Side-chain swaps in a nanobody against a plasmid stabilization protein

The target is a plasmid stabilization protein from Campylobacterales.

Target sequence: MLYKLIVQKKVMKFINKRTPKDKQNIDTKLKLLKSNPYPNNSLDIKKLTHSPFYRPRINNYRFIYEIIDEELVILMVDGDNRGDVY

Starting nanobody, numbered sequentially along the chain: EVQLVESGGGVVQPGRSLRLSCAASGFTFDDHDMHWVRQAPGKGLEWIGNIDFLGDTNYNPSLKSLVTISRDDSTNTLYLQMNSLRAEDTAIYYCARSHYYYDLPPPSPSDIDYWGKGTLVTVSS

Computed backbone of the complex, before any changes:
Amino acid sequence: MLYKLIVQKKVMKFINKRTPKDKQNIDTKLKLLKSNPYPNNSLDIKKLTHSPFYRPRINNYRFIYEIIDEELVILMVDGDNRGDVY
Amino acid sequence: EVQLVESGGGVVQPGRSLRLSCAASGFTFDDHDMHWVRQAPGKGLEWIGNIDFLGDTNYNPSLKSLVTISRDDSTNTLYLQMNSLRAEDTAIYYCARSHYYYDLPPPSPSDIDYWGKGTLVTVSS
């Protein structure tokens, strides 16, 4: 089962500013996410407490998304460099 | 509610140029890809091209030299410029919306989640 991944404009701009090597790794991990967006062994994903949001850890970057299951959609609403502090 | 309203259609002579507009409301225009699609009488849907939420354009190769798509995010408006019109360009022209889907092929009509009402362009002497 494959989810469709919607990426908001600010997130896509963040991704596009990464090095080619980091963009390749981000791409690989986002494809894993489309196969299974719930916490699993393949990707370090945490559900954020008291929210509908999830946080996958991809390199030192932190992305934030929610899952819209009835549409098989992942909506990614944030991404930045601040994941290595938390 | 989502609205896409096309304008600028009508009867035009062969060889002339025409600019269509699409006014968008009821959603965050900036976060969406926008498309132009046409349907000639008795024919299927023909994708003309799109402009993504970053401003990059992609065109149907058979139409690439004849059309230009642009957007104005400050007025939530999508545009289609058509040049050197021919009788075969007679069609209903639709404005359409899609999400940007990560790592999917160029959009097709099945990826569009909202369609405008269309505006008729008739190229006739």
């Amino acid at each position: 089962m494959l989810y469709k991944l919607i990426v908001q404009k600010k997130v896509m701009k963040f991704i596009n500013k990464r090095t080619p090597k980091d963009k390749q790794n981000i791409d690989t991990k986002l494809k894993l996410l489309k196969s299974n967006p719930y916490p699993n062994n393949s990707l370090d994903i945490k559900k954020l407490t008291h929210s509908p949001f999830y946080r996958p850890r991809i390199n030192n970057y932190r992305f934030i998304y929610e899952i819209i299951d009835e549409e098989l959609v992942i909506l990614m609403v944030d991404g930045d460099n601040r994941g290595d502090v938390y | 509610e989502v609205q896409l309203v096309e304008s600028g259609g009508g009867v035009v002579q062969p060889g002339r140029s025409l600019r269509l507009s699409c006014a968008a409301s009821g959603f965050t225009f900036d976060d969406h890809d926008m498309h132009w699609v046409r349907q000639a009488p008795g024919k299927g849907l023909e994708w003309i091209g799109n402009i993504d939420f970053l401003g990059d354009t992609n065109y149907n190769p058979s139409l690439k030299s004849l059309v230009t798509i642009s957007r104005d995010d400050s007025t939530n408006t999508l545009y289609l410029q058509m040049n050197s019109l021919r009788a075969e360009d007679t069609a209903i022209y639709y404005c359409a919306r899609s999400h940007y889907y990560y790592d999917l092929p160029p959009p097709s009509p099945s990826d569009i989640d909202y369609w405008g009402k269309g505006t008729l362009v008739t190229v006739s002497s």

All structures and binding effects here are computed, not measured, and may be mistaken.

1. Y102N comes out far behind the starting design, the first parent, in the prediction. In the binder's CDR3, Y102 pairs backbone to backbone with target L5, lies against target L5, V7, M12, D27 and L30, and hydrogen-bonds to D27. The mutant cannot be placed reliably, probably because asparagine is too small and polar to cover this largely hydrophobic patch.

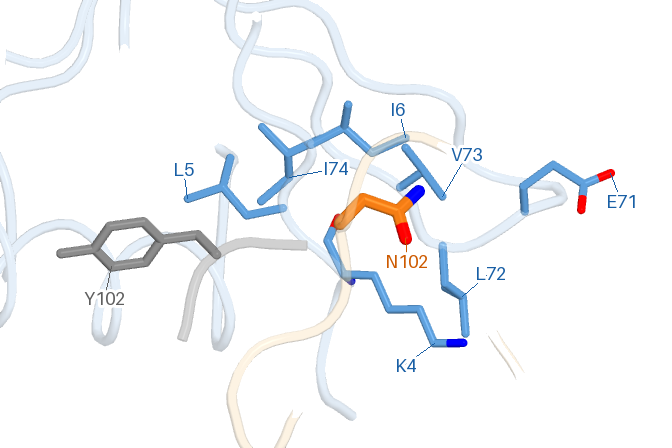
Y102N laid onto the parent's pose, with the old side chain gray, the new one orange and target residues, including K4, L5 and I6, blue. The close-ups each come from a single predicted structure, whose polar contacts are dashed; the text follows the consensus of the predictions, so the two can differ.

2. F53I, in CDR2, comes out ahead in the prediction and becomes the parent. Isoleucine keeps phenylalanine's packing against target K9 and M12 but gives up target Q8 and a backbone hydrogen bond to K9. Binder L54 also leaves target K9, while binder D31 gains contact with target Q8 and binder Y100 pairs its backbone with target V7. The smaller side chain may let the neighboring loops settle closer.

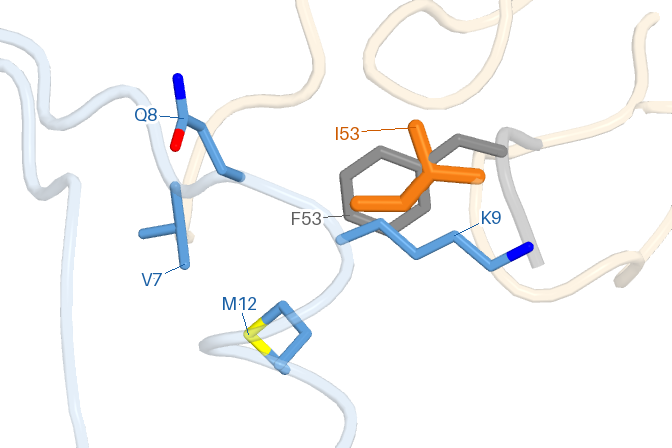
F53I beside target V7, Q8, K9 and M12.

3. With D31Y, in CDR1, the mutant falls far behind in the prediction. The aspartate rests against target Q8 and hydrogen-bonds to the backbone of target K9. Tyrosine leaves no dependable binding geometry, which suggests that this close approach to the main chain needs a short polar group.

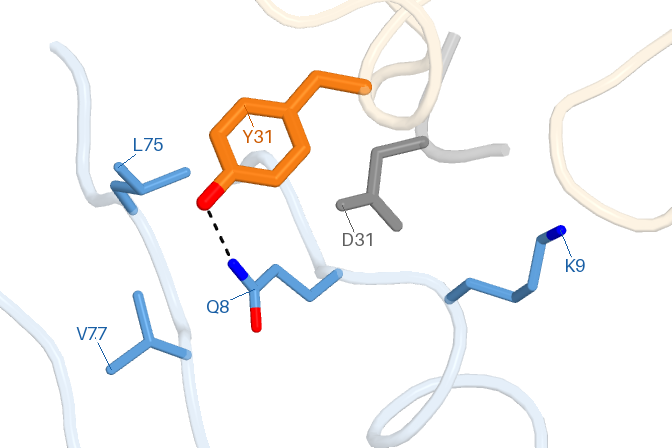
D31Y with target Q8, K9, L75 and V77.

4. I53T/Y100F trails the parent by a wide margin in the prediction. Binder I53 and Y100 both touch target M12 in the parent, and the mutant's placement is uncertain. Threonine brings polarity to a hydrophobic contact and phenylalanine removes a hydroxyl, so either swap could be responsible.

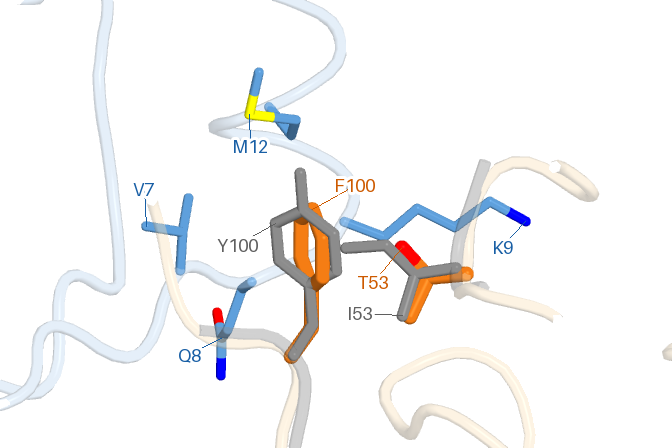
I53T/Y100F near target V7, Q8, K9 and M12.

5. L104E, in CDR3, finishes about level in the prediction and is not kept. Leucine has no lasting contact with the target, whereas glutamate forms a salt bridge with target K34. The attraction may only repay the cost of drawing both charges away from water.

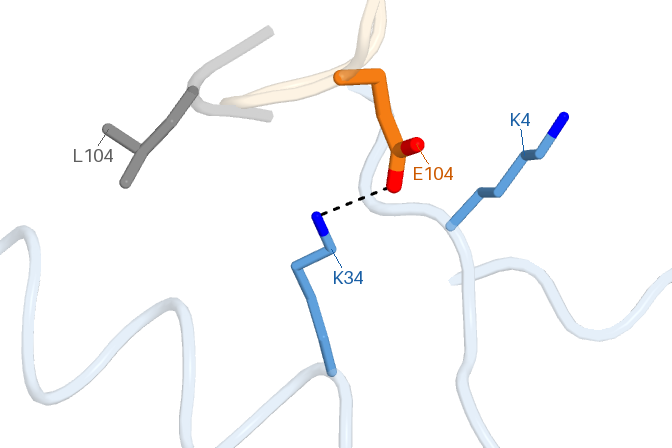
L104E with target K4 and K34, the parent laid onto the mutant's pose.

6. The prediction puts I53V/P109L far behind. Valine, one carbon shorter than isoleucine, still reaches target K9 but loses target M12, while binder Y100 gains packing against target V7. Binder position 109 makes no steady contact either way. The lost methionine contact is a plausible cause, although removing a proline could also loosen CDR3.

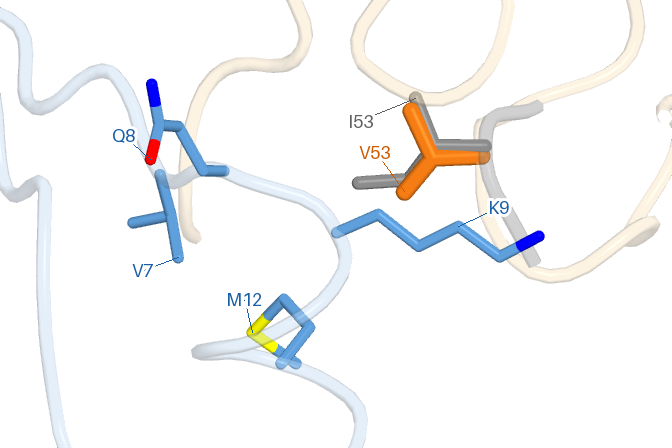
I53V beside target V7, Q8, K9 and M12.

7. D30E/D31N moves ahead in the prediction, and both CDR1 swaps are carried forward. Binder D30 only grazes target K9, but the longer glutamate lies against it, a pairing that also suits their opposite charges. Binder N31 preserves the contact with target Q8 and the hydrogen bond to the K9 backbone, so that bond needs no charge. The added reach may explain the gain, but the two effects are not separated.

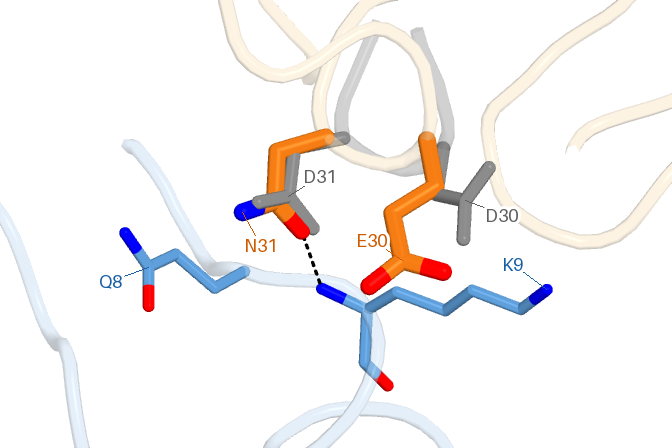
D30E/D31N with target Q8 and K9.

8. Y101N/D111P lands far behind the new parent in the prediction. Binder Y101 covers target K4 and I6, and binder D111 just brushes K4. The mutant has no well-defined position on the target, perhaps because the aromatic surface is gone or because proline constrains CDR3.

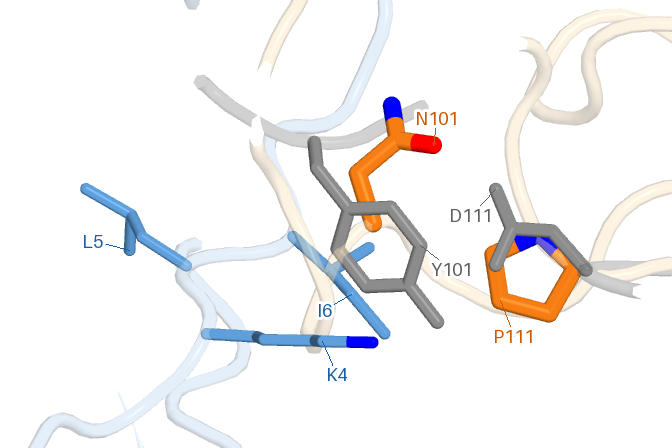
Y101N/D111P laid onto the parent's pose, with target K4, L5 and I6.

9. For E30D/Y102F, the prediction is a large step behind. Phenylalanine retains the tyrosine's packing and backbone pairing but has no hydroxyl to bond with target D27. Shortening binder residue 30 also nearly removes its contact with target K9. Either loss may matter, and keeping the ring is not enough to offset them.

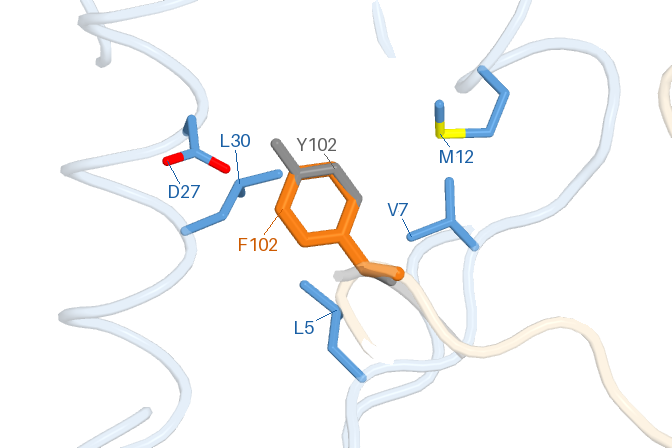
Y102F among target L5, V7, M12, D27 and L30.

10. H99F/D103Y comes out far behind in the prediction. Binder H99 rests on target I6, while binder D103 forms a salt bridge with target K31 but sits near the like charge of target D27. The swaps remove that attraction and repulsion together and add bulk to CDR3. With no trustworthy model of the mutant complex, the cause stays open.

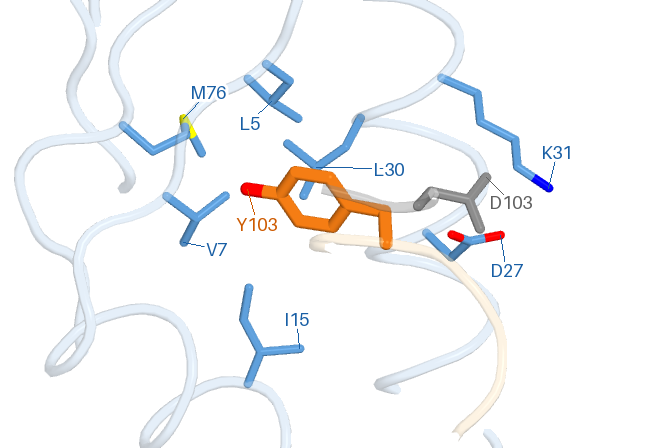
D103Y with target residues including D27, L30 and K31.

11. I53V on its own drops far behind in the prediction. As in mutant 6, valine holds target K9 and loses target M12. This swap is thus sufficient for a large setback without P109L, and isoleucine's extra carbon probably matters because it reaches the methionine.

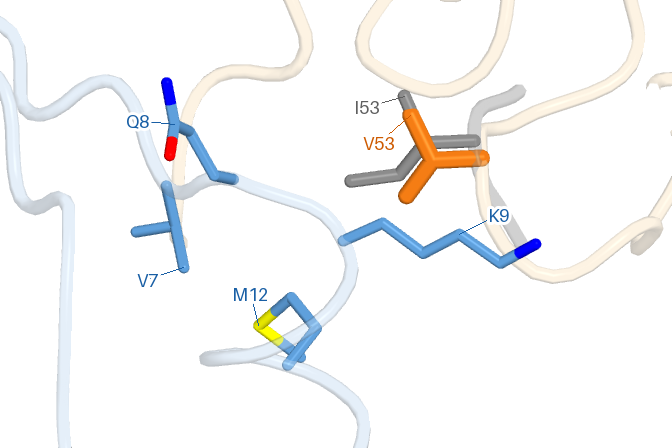
I53V near target V7, Q8, K9 and M12.

12. The prediction leaves E30W/Y101R a long way behind. Binder E30 meets target K9 in the parent, and binder Y101 meets target K4 and I6, but the mutant's contacts cannot be read with confidence. Arginine would bring positive charge toward one lysine, and tryptophan would replace a complementary charge beside the other, so both are plausible liabilities.

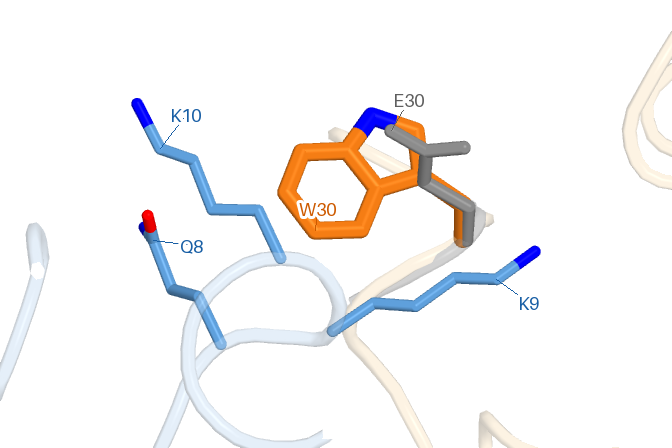
E30W laid onto the parent's pose, with target Q8, K9 and K10.

13. Y100F/D103N ends far behind in the prediction. Binder Y100, which meets target V7 and M12, loses its hydroxyl, and binder D103 loses the charge that pairs with target K31. Conservative as these swaps look, no reliable complex emerges. Y100F also appears in mutant 4, but never alone, so its share is unknown.

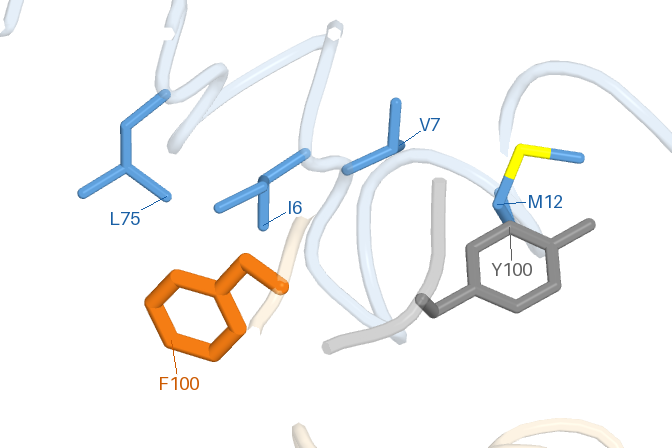
Y100F laid onto the parent's pose, with target I6, V7, M12 and L75.

14. E30D/I53F, which restores two starting residues, comes out behind in the prediction. Phenylalanine adds target Q8 to the contacts with K9 and M12, but binder L54 loses target M12 and binder D30 scarcely reaches target K9. The setback is milder than in mutant 9, which shares E30D, hinting that Y102F contributes to the loss there.

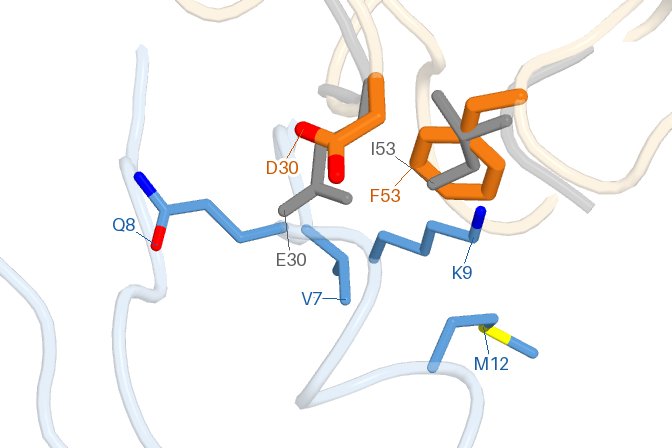
E30D/I53F with target V7, Q8, K9 and M12.

15. I53Y sits far behind the parent in the prediction. Tyrosine keeps target K9 and M12 and hydrogen-bonds to the backbone of target V7, and binder D103 gains packing against target K31. However, binder Y100 loses its own backbone bond to V7, and binder E30 leaves target K9. The new hydrogen bond appears to displace a more valuable one.

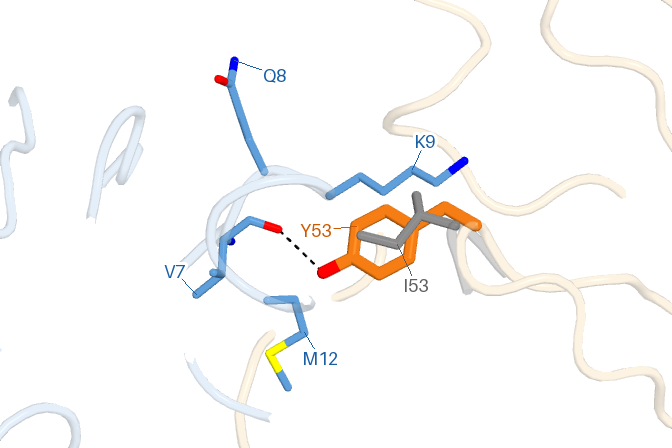
I53Y beside target V7, Q8, K9 and M12.

16. Y100H/D111W pulls ahead in the prediction and becomes the parent. Histidine maintains the backbone bond with target V7, and its smaller ring lies against V7 instead of target M12. Binder D111 only skims target K4, and tryptophan finds no steady partner. The gain could reflect a better fit at binder position 100 or an indirect effect on CDR3, and the contacts do not settle which.

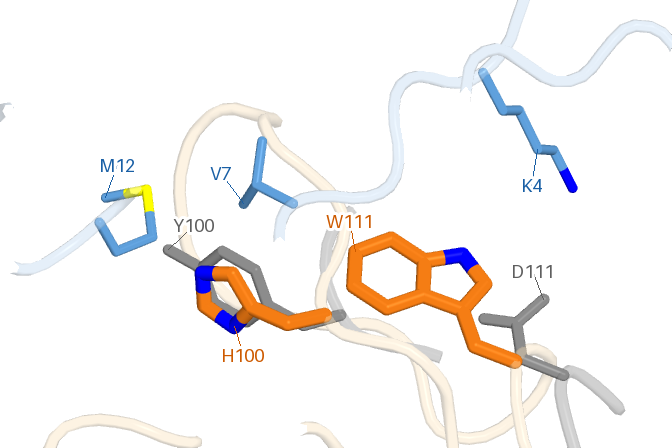
Y100H/D111W with target K4, V7 and M12.

17. E30I/Y102N falls far behind this parent in the prediction. It removes both the acid beside target K9 and the tyrosine spanning target L5, V7, M12, D27 and L30, and no convincing arrangement remains. Mutant 1 suggests that Y102N could account for this alone, leaving the effect of E30I unknown.

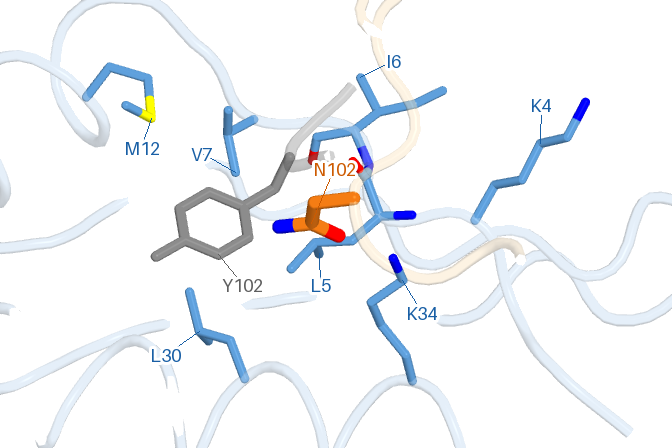
Y102N laid onto the parent's pose, with target residues including L5, V7, M12 and L30.

18. With H100Y/P106G, the design comes out far behind in the prediction. Tyrosine keeps the backbone bond and touches target K9 and M12 as well as V7, while binder position 106 has no steady contact before or after. Lost contacts therefore do not explain the result. Glycine may make CDR3 too flexible, or the larger ring may fit less comfortably.

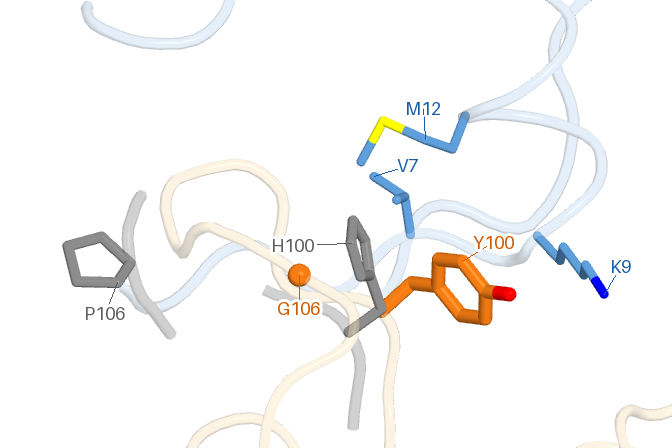
H100Y/P106G with target V7, K9 and M12.

19. Y102M finishes far behind in the prediction. Methionine preserves the backbone pairing with target L5 and the hydrophobic contacts with target L5, V7, M12 and L30, but neither touches nor hydrogen-bonds to target D27. Taken with the asparagine and phenylalanine mutants, this suggests that the site needs both a broad nonpolar surface and a polar tip.

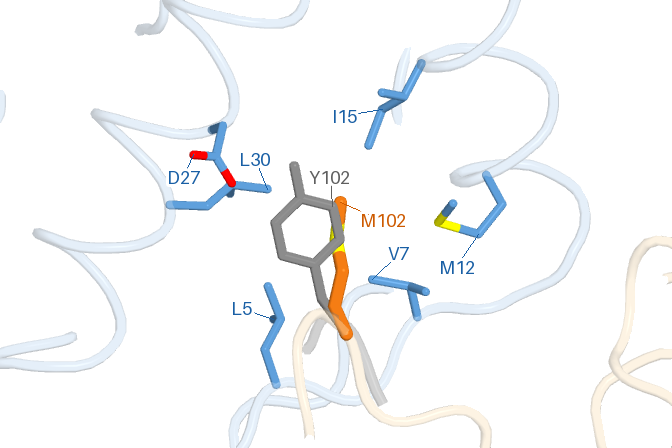
Y102M among target L5, V7, M12, I15, D27 and L30.

The best design overall is mutant 16, which carries D30E/D31N/F53I/Y100H/D111W relative to the start. It comes out far ahead of the starting design in the prediction, and its interface is modelled with moderate confidence.

Final sequence: EVQLVESGGGVVQPGRSLRLSCAASGFTFENHDMHWVRQAPGKGLEWIGNIDILGDTNYNPSLKSLVTISRDDSTNTLYLQMNSLRAEDTAIYYCARSHHYYDLPPPSPSWIDYWGKGTLVTVSS

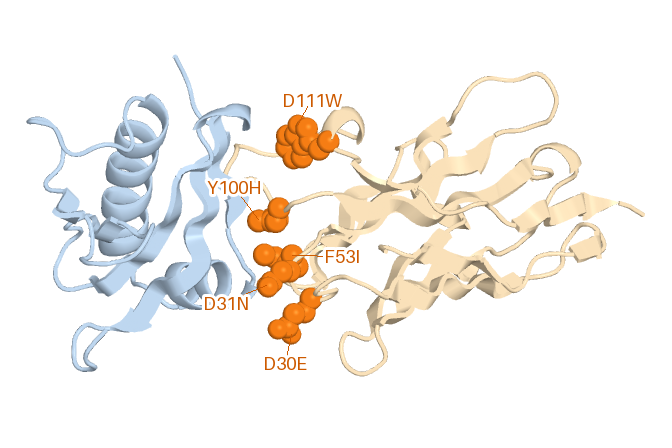
The whole final complex, with the target pale blue, the binder pale orange and the side chains that differ from the start as orange spheres.

Against this target, the predictions favor a CDR3 that runs along the strand from target K4 to V7, with binder residues 100 and 102 bonded to its backbone. Tyrosine is preferred at binder position 102, where it covers the hydrophobic patch and reaches target D27. Binder H99 and Y101 supply rings over target I6, and histidine is favored at binder position 100, at least together with W111.

Around target Q8, K9 and M12, the predictions favor isoleucine at binder position 53, long enough to reach the methionine yet less bulky than an aromatic ring. They also favor glutamate at binder position 30 combined with a small hydrogen-bonding residue at 31, while binder L54 touches target M12 and framework D73 forms a salt bridge with target K9. The changes to avoid in the binder are replacing Y102, shortening or enlarging I53, putting a bulky ring at 31 and trading backbone pairing for a side-chain bond. Replacing Y101 or D103 also looks unfavorable, though that evidence comes only from paired swaps.